Target, GTP cyclohydrolase 1 feedback regulatory protein: MPYVLISTLIRLEIGPTIVGDEHSDVALMKELGATLHHRAGNPFKEWSVEDPPRIVLDKLEVLGYKLVGTTGIGQTAIWTLHKP

Starting antibody Fv: VH: EVQLLESGGGLVQPGGSLRLSCAASGFSISDYTMSWVRQAPGKGLEWVSSITAILGGKYYADSVKGRFTISRDNSKNTLYLQMNSLRAEDTAVYYCARDEPYSDSEEQVDLVWGQGTTVTVSS VL: QAVLTQPASLSASPGASASLTCTLRSGISVDEFFIYWYQQKPGSPPQYLLRYYSDSNKQQGSGVPSRFSGSKDASANAGILLISGLQSEDEADYYCMIELKNKSVFGGGTKLTVL

The site comprised a helical surface bearing target Val26, Ala27, Lys30, Glu31 and Leu63, and adjoining strands and loops bearing Glu22, Leu36, His37, His38 and Lys45. Antibody residues are labelled heavy or light and numbered sequentially along each chain. All structures and outcomes were computational predictions, and none was confirmed by experiment.

Trial 1 introduced heavy p.Thr33Asn/p.Asp99Ser. Heavy Thr33 had grazed target Lys30, with which heavy Asp99 formed a salt bridge. Predicted binding was essentially unchanged, and the starting design was retained. The asparagine made only marginal contacts and the serine had no lasting partner. The bridge may have been dispensable because heavy Glu100 and light Glu99 also paired with that lysine.

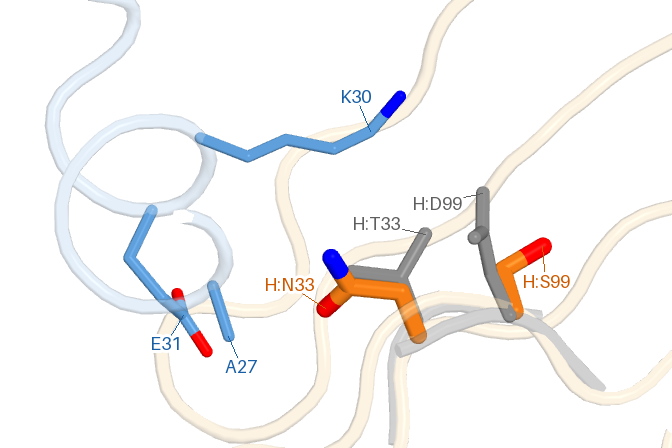
Heavy p.Thr33Asn/p.Asp99Ser near target Ala27, Lys30 and Glu31, with old side chains gray, new ones orange and target residues blue. Dashes in these pictures mark polar contacts in a single prediction; a bond that most other predictions lack is treated as absent in the text.

In trial 2, heavy p.Thr52Tyr/p.Ala53Asp replaced residues that hydrogen-bonded to target Glu31, the alanine through its backbone. The variant scored far below the starting design and was dropped. Neither new residue could be placed reliably, so any explanation is tentative, but a bulky ring and an added negative charge probably suited the glutamate poorly.

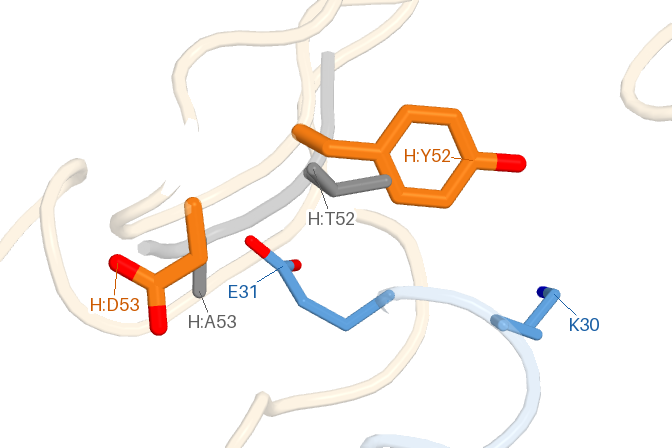
Heavy p.Thr52Tyr/p.Ala53Asp with target Lys30 and Glu31.

Trial 3 tested light p.Glu32Asn/p.Tyr53Leu. The glutamate had rested against target His37 and His38 and bonded to the His38 backbone, while the tyrosine covered target Glu22, Leu36 and Lys45. Predicted binding was greatly improved, making this the best design so far. Light Asn32 kept the backbone bond, light Leu53 still met target Glu22 and Leu36, and light Asp31 gained a hydrogen bond to target His38. Smaller side chains may have let the loops settle better, although their contributions were not separated.

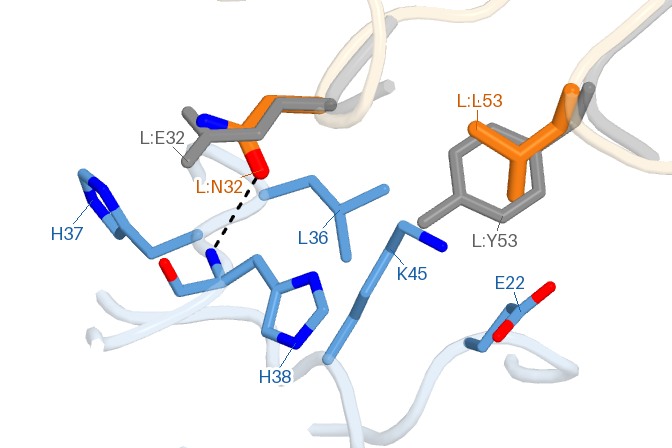
Light p.Glu32Asn/p.Tyr53Leu with target Glu22, Leu36, His37, His38 and Lys45.

Trial 4 combined heavy p.Pro101Gly with the framework substitution light p.Arg51Lys. The old residues had only brushed target Ala27 and Val26, respectively. The pair was predicted to stabilize the complex and was carried forward. Both new residues remained peripheral, but heavy Glu100 now packed against target Lys30, and heavy Asp104 no longer lay near the like-charged target Asp25. A more flexible loop may have relieved that repulsion, outweighing a lost contact between light Phe34 and target Trp47.

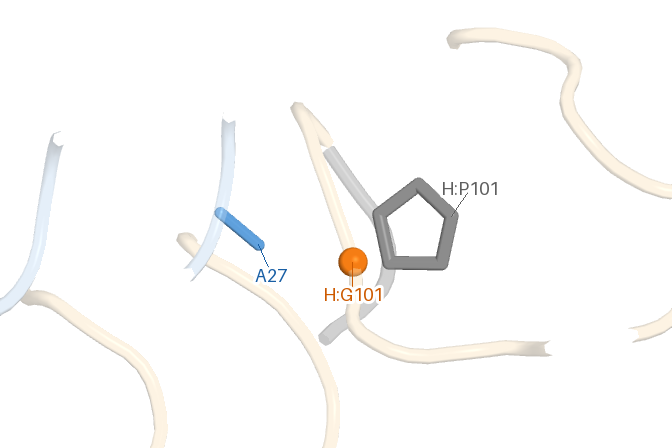
Heavy p.Pro101Gly beside target Ala27.

Heavy p.Thr52Arg/p.Leu55His followed in trial 5. Both old residues had hydrogen-bonded to target Glu31, and the leucine also lay against target Lys59, Val62 and Leu63. The variant was expected to be a much weaker binder and was set aside. The arginine and histidine bonded instead to the target backbone at Lys30 and Glu31, and the histidine missed target Val62 and Leu63. Disrupted bonding around the glutamate and poorer hydrophobic cover were the likely costs.

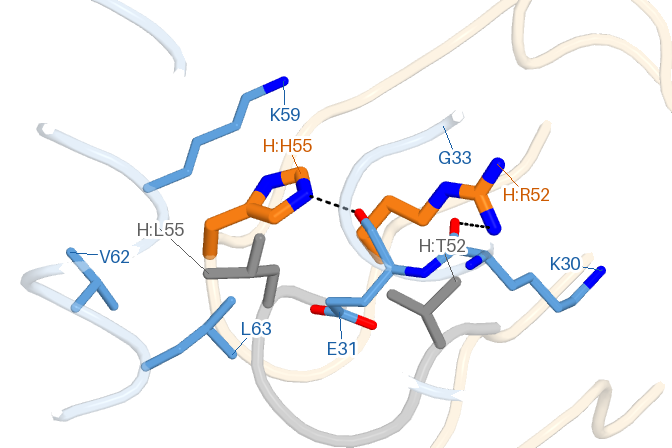
Heavy p.Thr52Arg/p.Leu55His with target Lys30, Glu31, Lys59, Val62 and Leu63.

Trial 6 paired heavy p.Tyr32Phe with light p.Phe33His, at positions lacking any persistent target contact. Predicted binding stayed about level, and neither substitution was kept. The new rings did not engage the target either, which probably explained the indifference.

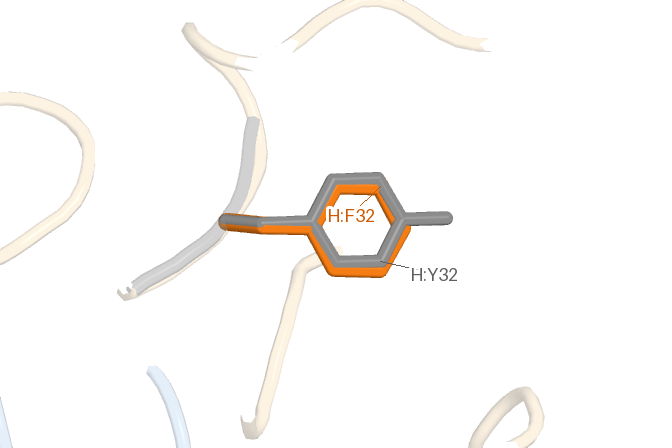
Heavy p.Tyr32Phe, with no target residue near enough to be drawn.

Trial 7 made light p.Phe34Val/p.Asn102Asp. The phenylalanine had leaned on target Val26, and the asparagine had hydrogen-bonded to the backbone of target Lys30. Predicted binding was sharply reduced, leaving the best design so far in place. The valine scarcely reached target Val26, and the aspartate held no stable contact. Lost nonpolar packing could have contributed, as could the inability of aspartate to donate a side-chain hydrogen bond to a backbone carbonyl.

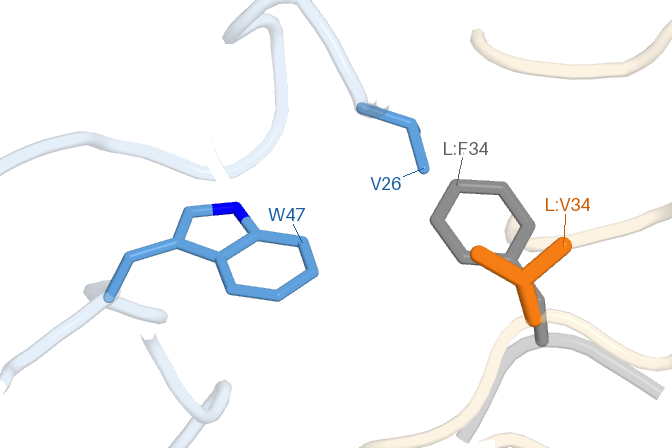
Light p.Phe34Val with target Val26 and Trp47.

Trial 8 joined heavy p.Tyr59Leu to light p.Asn32Glu/p.Glu99Asp. Heavy Tyr59 had skimmed target Lys30 and Gly33, light Asn32 had met target His37 and the His38 backbone, and light Glu99 had formed a salt bridge with target Lys30. The variant scored above the best design so far and replaced it. The leucine made no regular contact, the restored glutamate added packing against target His38, and the shorter aspartate preserved the bridge. Light Asn102 also moved its backbone partner from target Lys30 to Ala34 and met Gly33. A closer light-chain fit was plausible, but no single substitution could be credited.

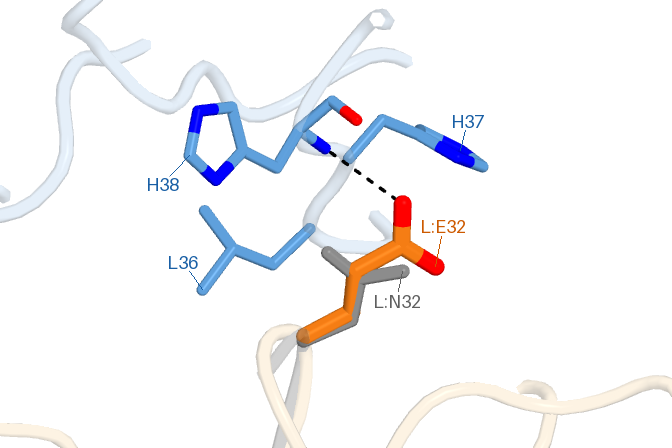
Light p.Asn32Glu with target Leu36, His37 and His38.

In trial 9, heavy p.Gly101Leu accompanied light p.Glu32Tyr. The glycine had lain at the fringe of target Asp25 and Ala27, and the glutamate against target His37 and His38. Together the substitutions were predicted to destabilize the complex severely and were discarded. The leucine added no firm contact. The tyrosine reached target Lys45 and bonded to His38, but no longer to its backbone. Hydrogen bonds from heavy Tyr102 to target Glu31 and from light Asp31 to target His38 also disappeared, suggesting that the added bulk displaced neighbouring residues.

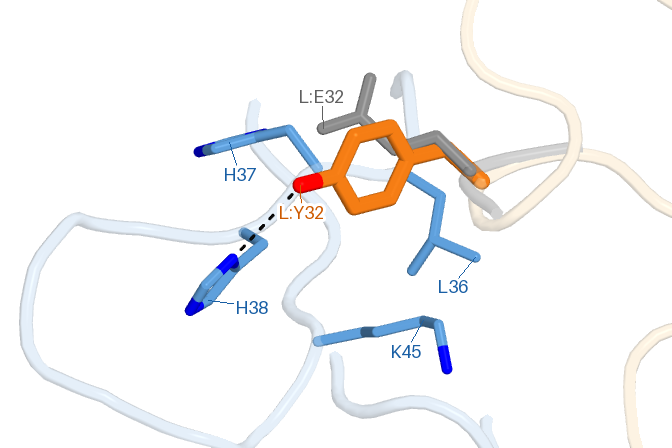
Light p.Glu32Tyr with target Leu36, His37, His38 and Lys45.

Trial 10 examined heavy p.Tyr102Val with light p.Glu32Ala. The tyrosine had spanned target Ala27, Leu28 and Glu31, hydrogen-bonding to the last, while the glutamate engaged target His37 and His38. This combination was expected to hurt and was not adopted. Both replacements made only glancing contacts, probably because they were too short to reach and lacked polar side chains.

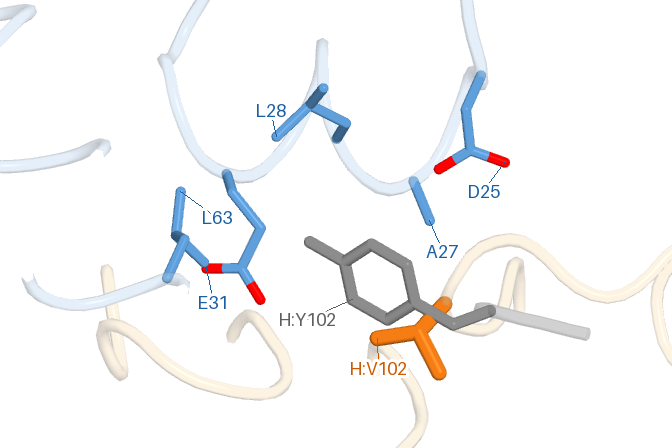
Heavy p.Tyr102Val with target Asp25, Ala27, Leu28, Glu31 and Leu63.

Trial 11 introduced light p.Tyr36Val/p.Leu53Glu. The tyrosine had just reached target Val26, and the leucine had rested on target Glu22 and Leu36. The variant scored below the best design so far. The valine lost touch with the target, while the glutamate kept the packing and formed a salt bridge with target Lys45, but sat close to target Glu22. Repulsion there, or removal of the aromatic ring, may have outweighed the new bridge.

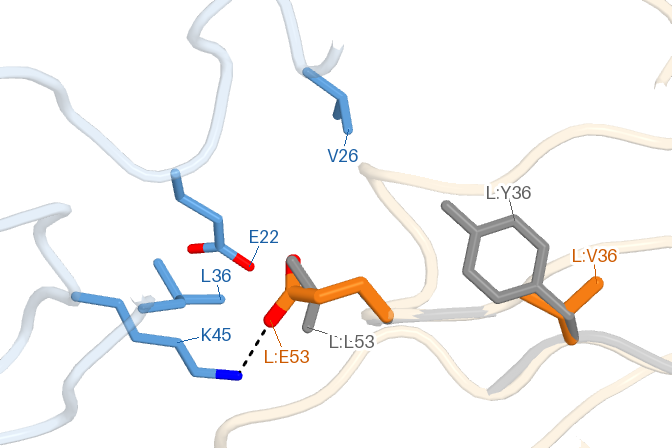
Light p.Tyr36Val/p.Leu53Glu with target Glu22, Val26, Leu36 and Lys45.

Trial 12 combined heavy p.Tyr102His with light p.Asp31Tyr/p.Leu53Ile. Heavy Tyr102 had covered target Ala27, Leu28 and Glu31, light Asp31 had bonded to target His38 and Lys45, and light Leu53 had met target Glu22 and Leu36. Predicted binding was reduced, and the set was dropped. The histidine reproduced its predecessor's contacts, but light Tyr31 lost the salt bridge to target Lys45 and the isoleucine fitted only loosely. This pointed toward the light-chain substitutions without isolating them.

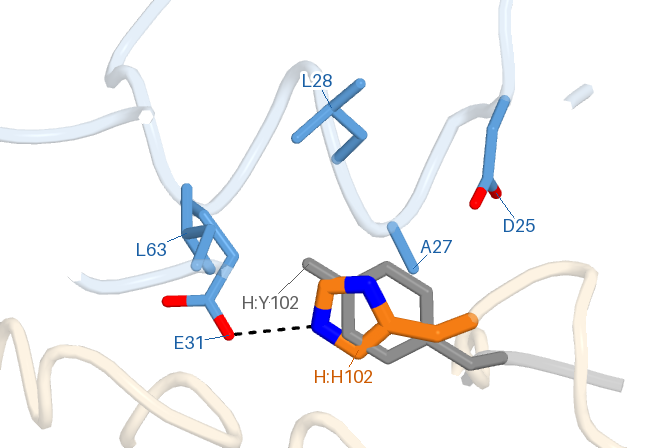
Heavy p.Tyr102His with target Asp25, Ala27, Leu28, Glu31 and Leu63.

In trial 13, heavy p.Thr33Val/p.Gly101Ile replaced a threonine lying against target Lys30 and a glycine bordering target Asp25 and Ala27. Expected to be a weaker binder, the variant was not kept. The valine shifted to target Ala27, the isoleucine stayed marginal, and heavy Tyr102 lost its hold on target Glu31. As with leucine earlier, bulk at heavy position 101 may have disturbed the adjacent tyrosine.

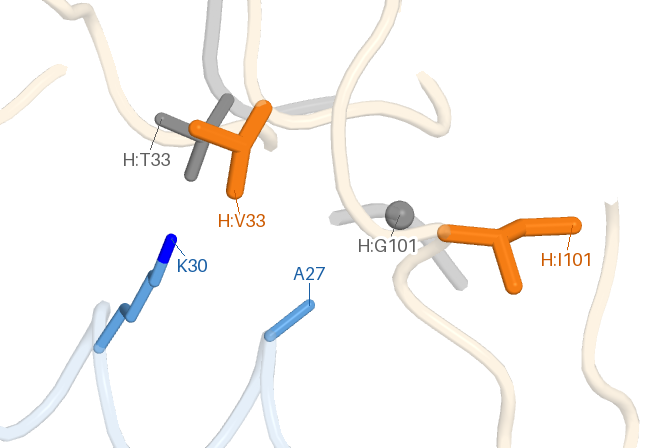
Heavy p.Thr33Val/p.Gly101Ile with target Ala27 and Lys30.

Trial 14 applied heavy p.Thr52Tyr/p.Ala53Tyr to the small residues hydrogen-bonded to target Glu31. The pair was expected to hurt greatly and was discarded. Both rings found packing on the target helix, and the backbone bond from heavy position 53 survived. However, the threonine's hydrogen bond vanished, as did contacts from heavy Thr33 and Glu100 to target Lys30, consistent with crowding.

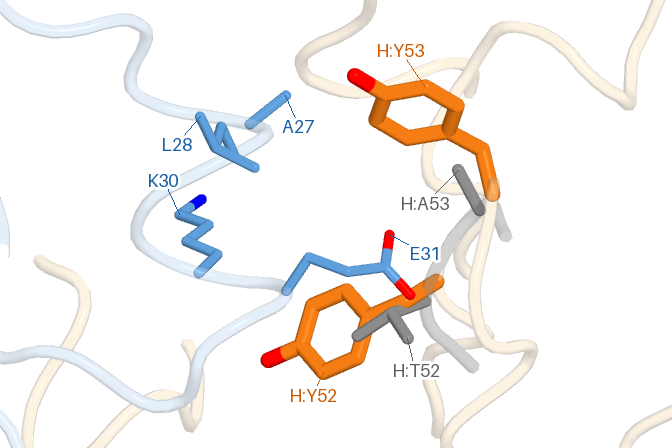
Heavy p.Thr52Tyr/p.Ala53Tyr with target Ala27, Leu28, Lys30 and Glu31.

Trial 15 tested light p.Glu32Asp/p.Asp99Asn. The glutamate had lain along target His37 and His38, and the aspartate had paired with target Lys30. The variant scored below the best design so far. Light Asp32 kept the bond to the target His38 backbone but lost the packing, and light Asn99 exchanged the salt bridge for a hydrogen bond. Shorter reach and lost charge were both plausible causes.

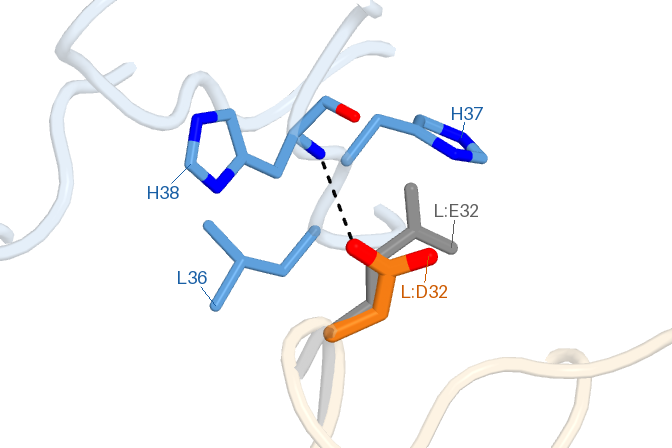
Light p.Glu32Asp with target Leu36, His37 and His38.

The overall best design came from trial 8 and was expected to be a much stronger binder than the start. It carried heavy p.Tyr59Leu/p.Pro101Gly and light p.Arg51Lys/p.Tyr53Leu/p.Glu99Asp, with light position 32 back at glutamate.

Final design: VH: EVQLLESGGGLVQPGGSLRLSCAASGFSISDYTMSWVRQAPGKGLEWVSSITAILGGKLYADSVKGRFTISRDNSKNTLYLQMNSLRAEDTAVYYCARDEGYSDSEEQVDLVWGQGTTVTVSS VL: QAVLTQPASLSASPGASASLTCTLRSGISVDEFFIYWYQQKPGSPPQYLLKYLSDSNKQQGSGVPSRFSGSKDASANAGILLISGLQSEDEADYYCMIDLKNKSVFGGGTKLTVL

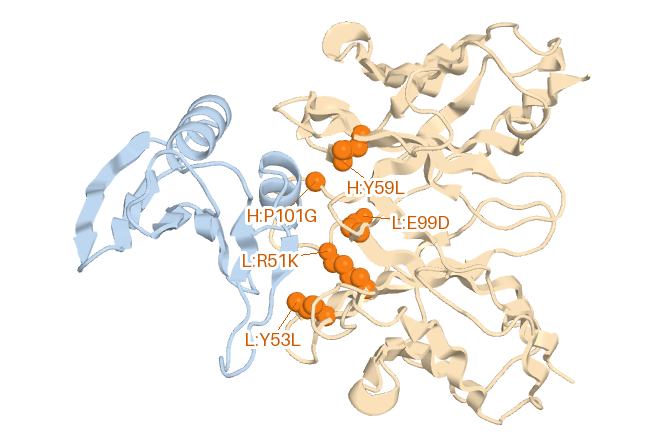
The final complex, with the target pale blue, the binder pale orange and side chains differing from the start as orange spheres.

Because substitutions were always made in groups, the preferences at individual positions remained inferences. On the heavy chain, the predictions favored small residues at 52 and 53, letting Thr52 and the backbone of 53 to 55 hydrogen-bond to target Glu31. They also favored hydrophobic Leu55 over target Val62 and Leu63, glycine at 101, and an aromatic hydrogen-bond donor at 102.

On the light chain, they favored aspartates at 31 and 99 facing target Lys45 and Lys30, glutamate or asparagine at 32 reaching target His37 and the His38 backbone, a ring at 34 against target Val26, leucine at 53 against target Leu36, and a neutral amide at 102. They argued against bulk at heavy 52, 53 and 101, acidic groups beside target Glu22 or Glu31, and new contacts gained at the expense of established hydrogen bonds.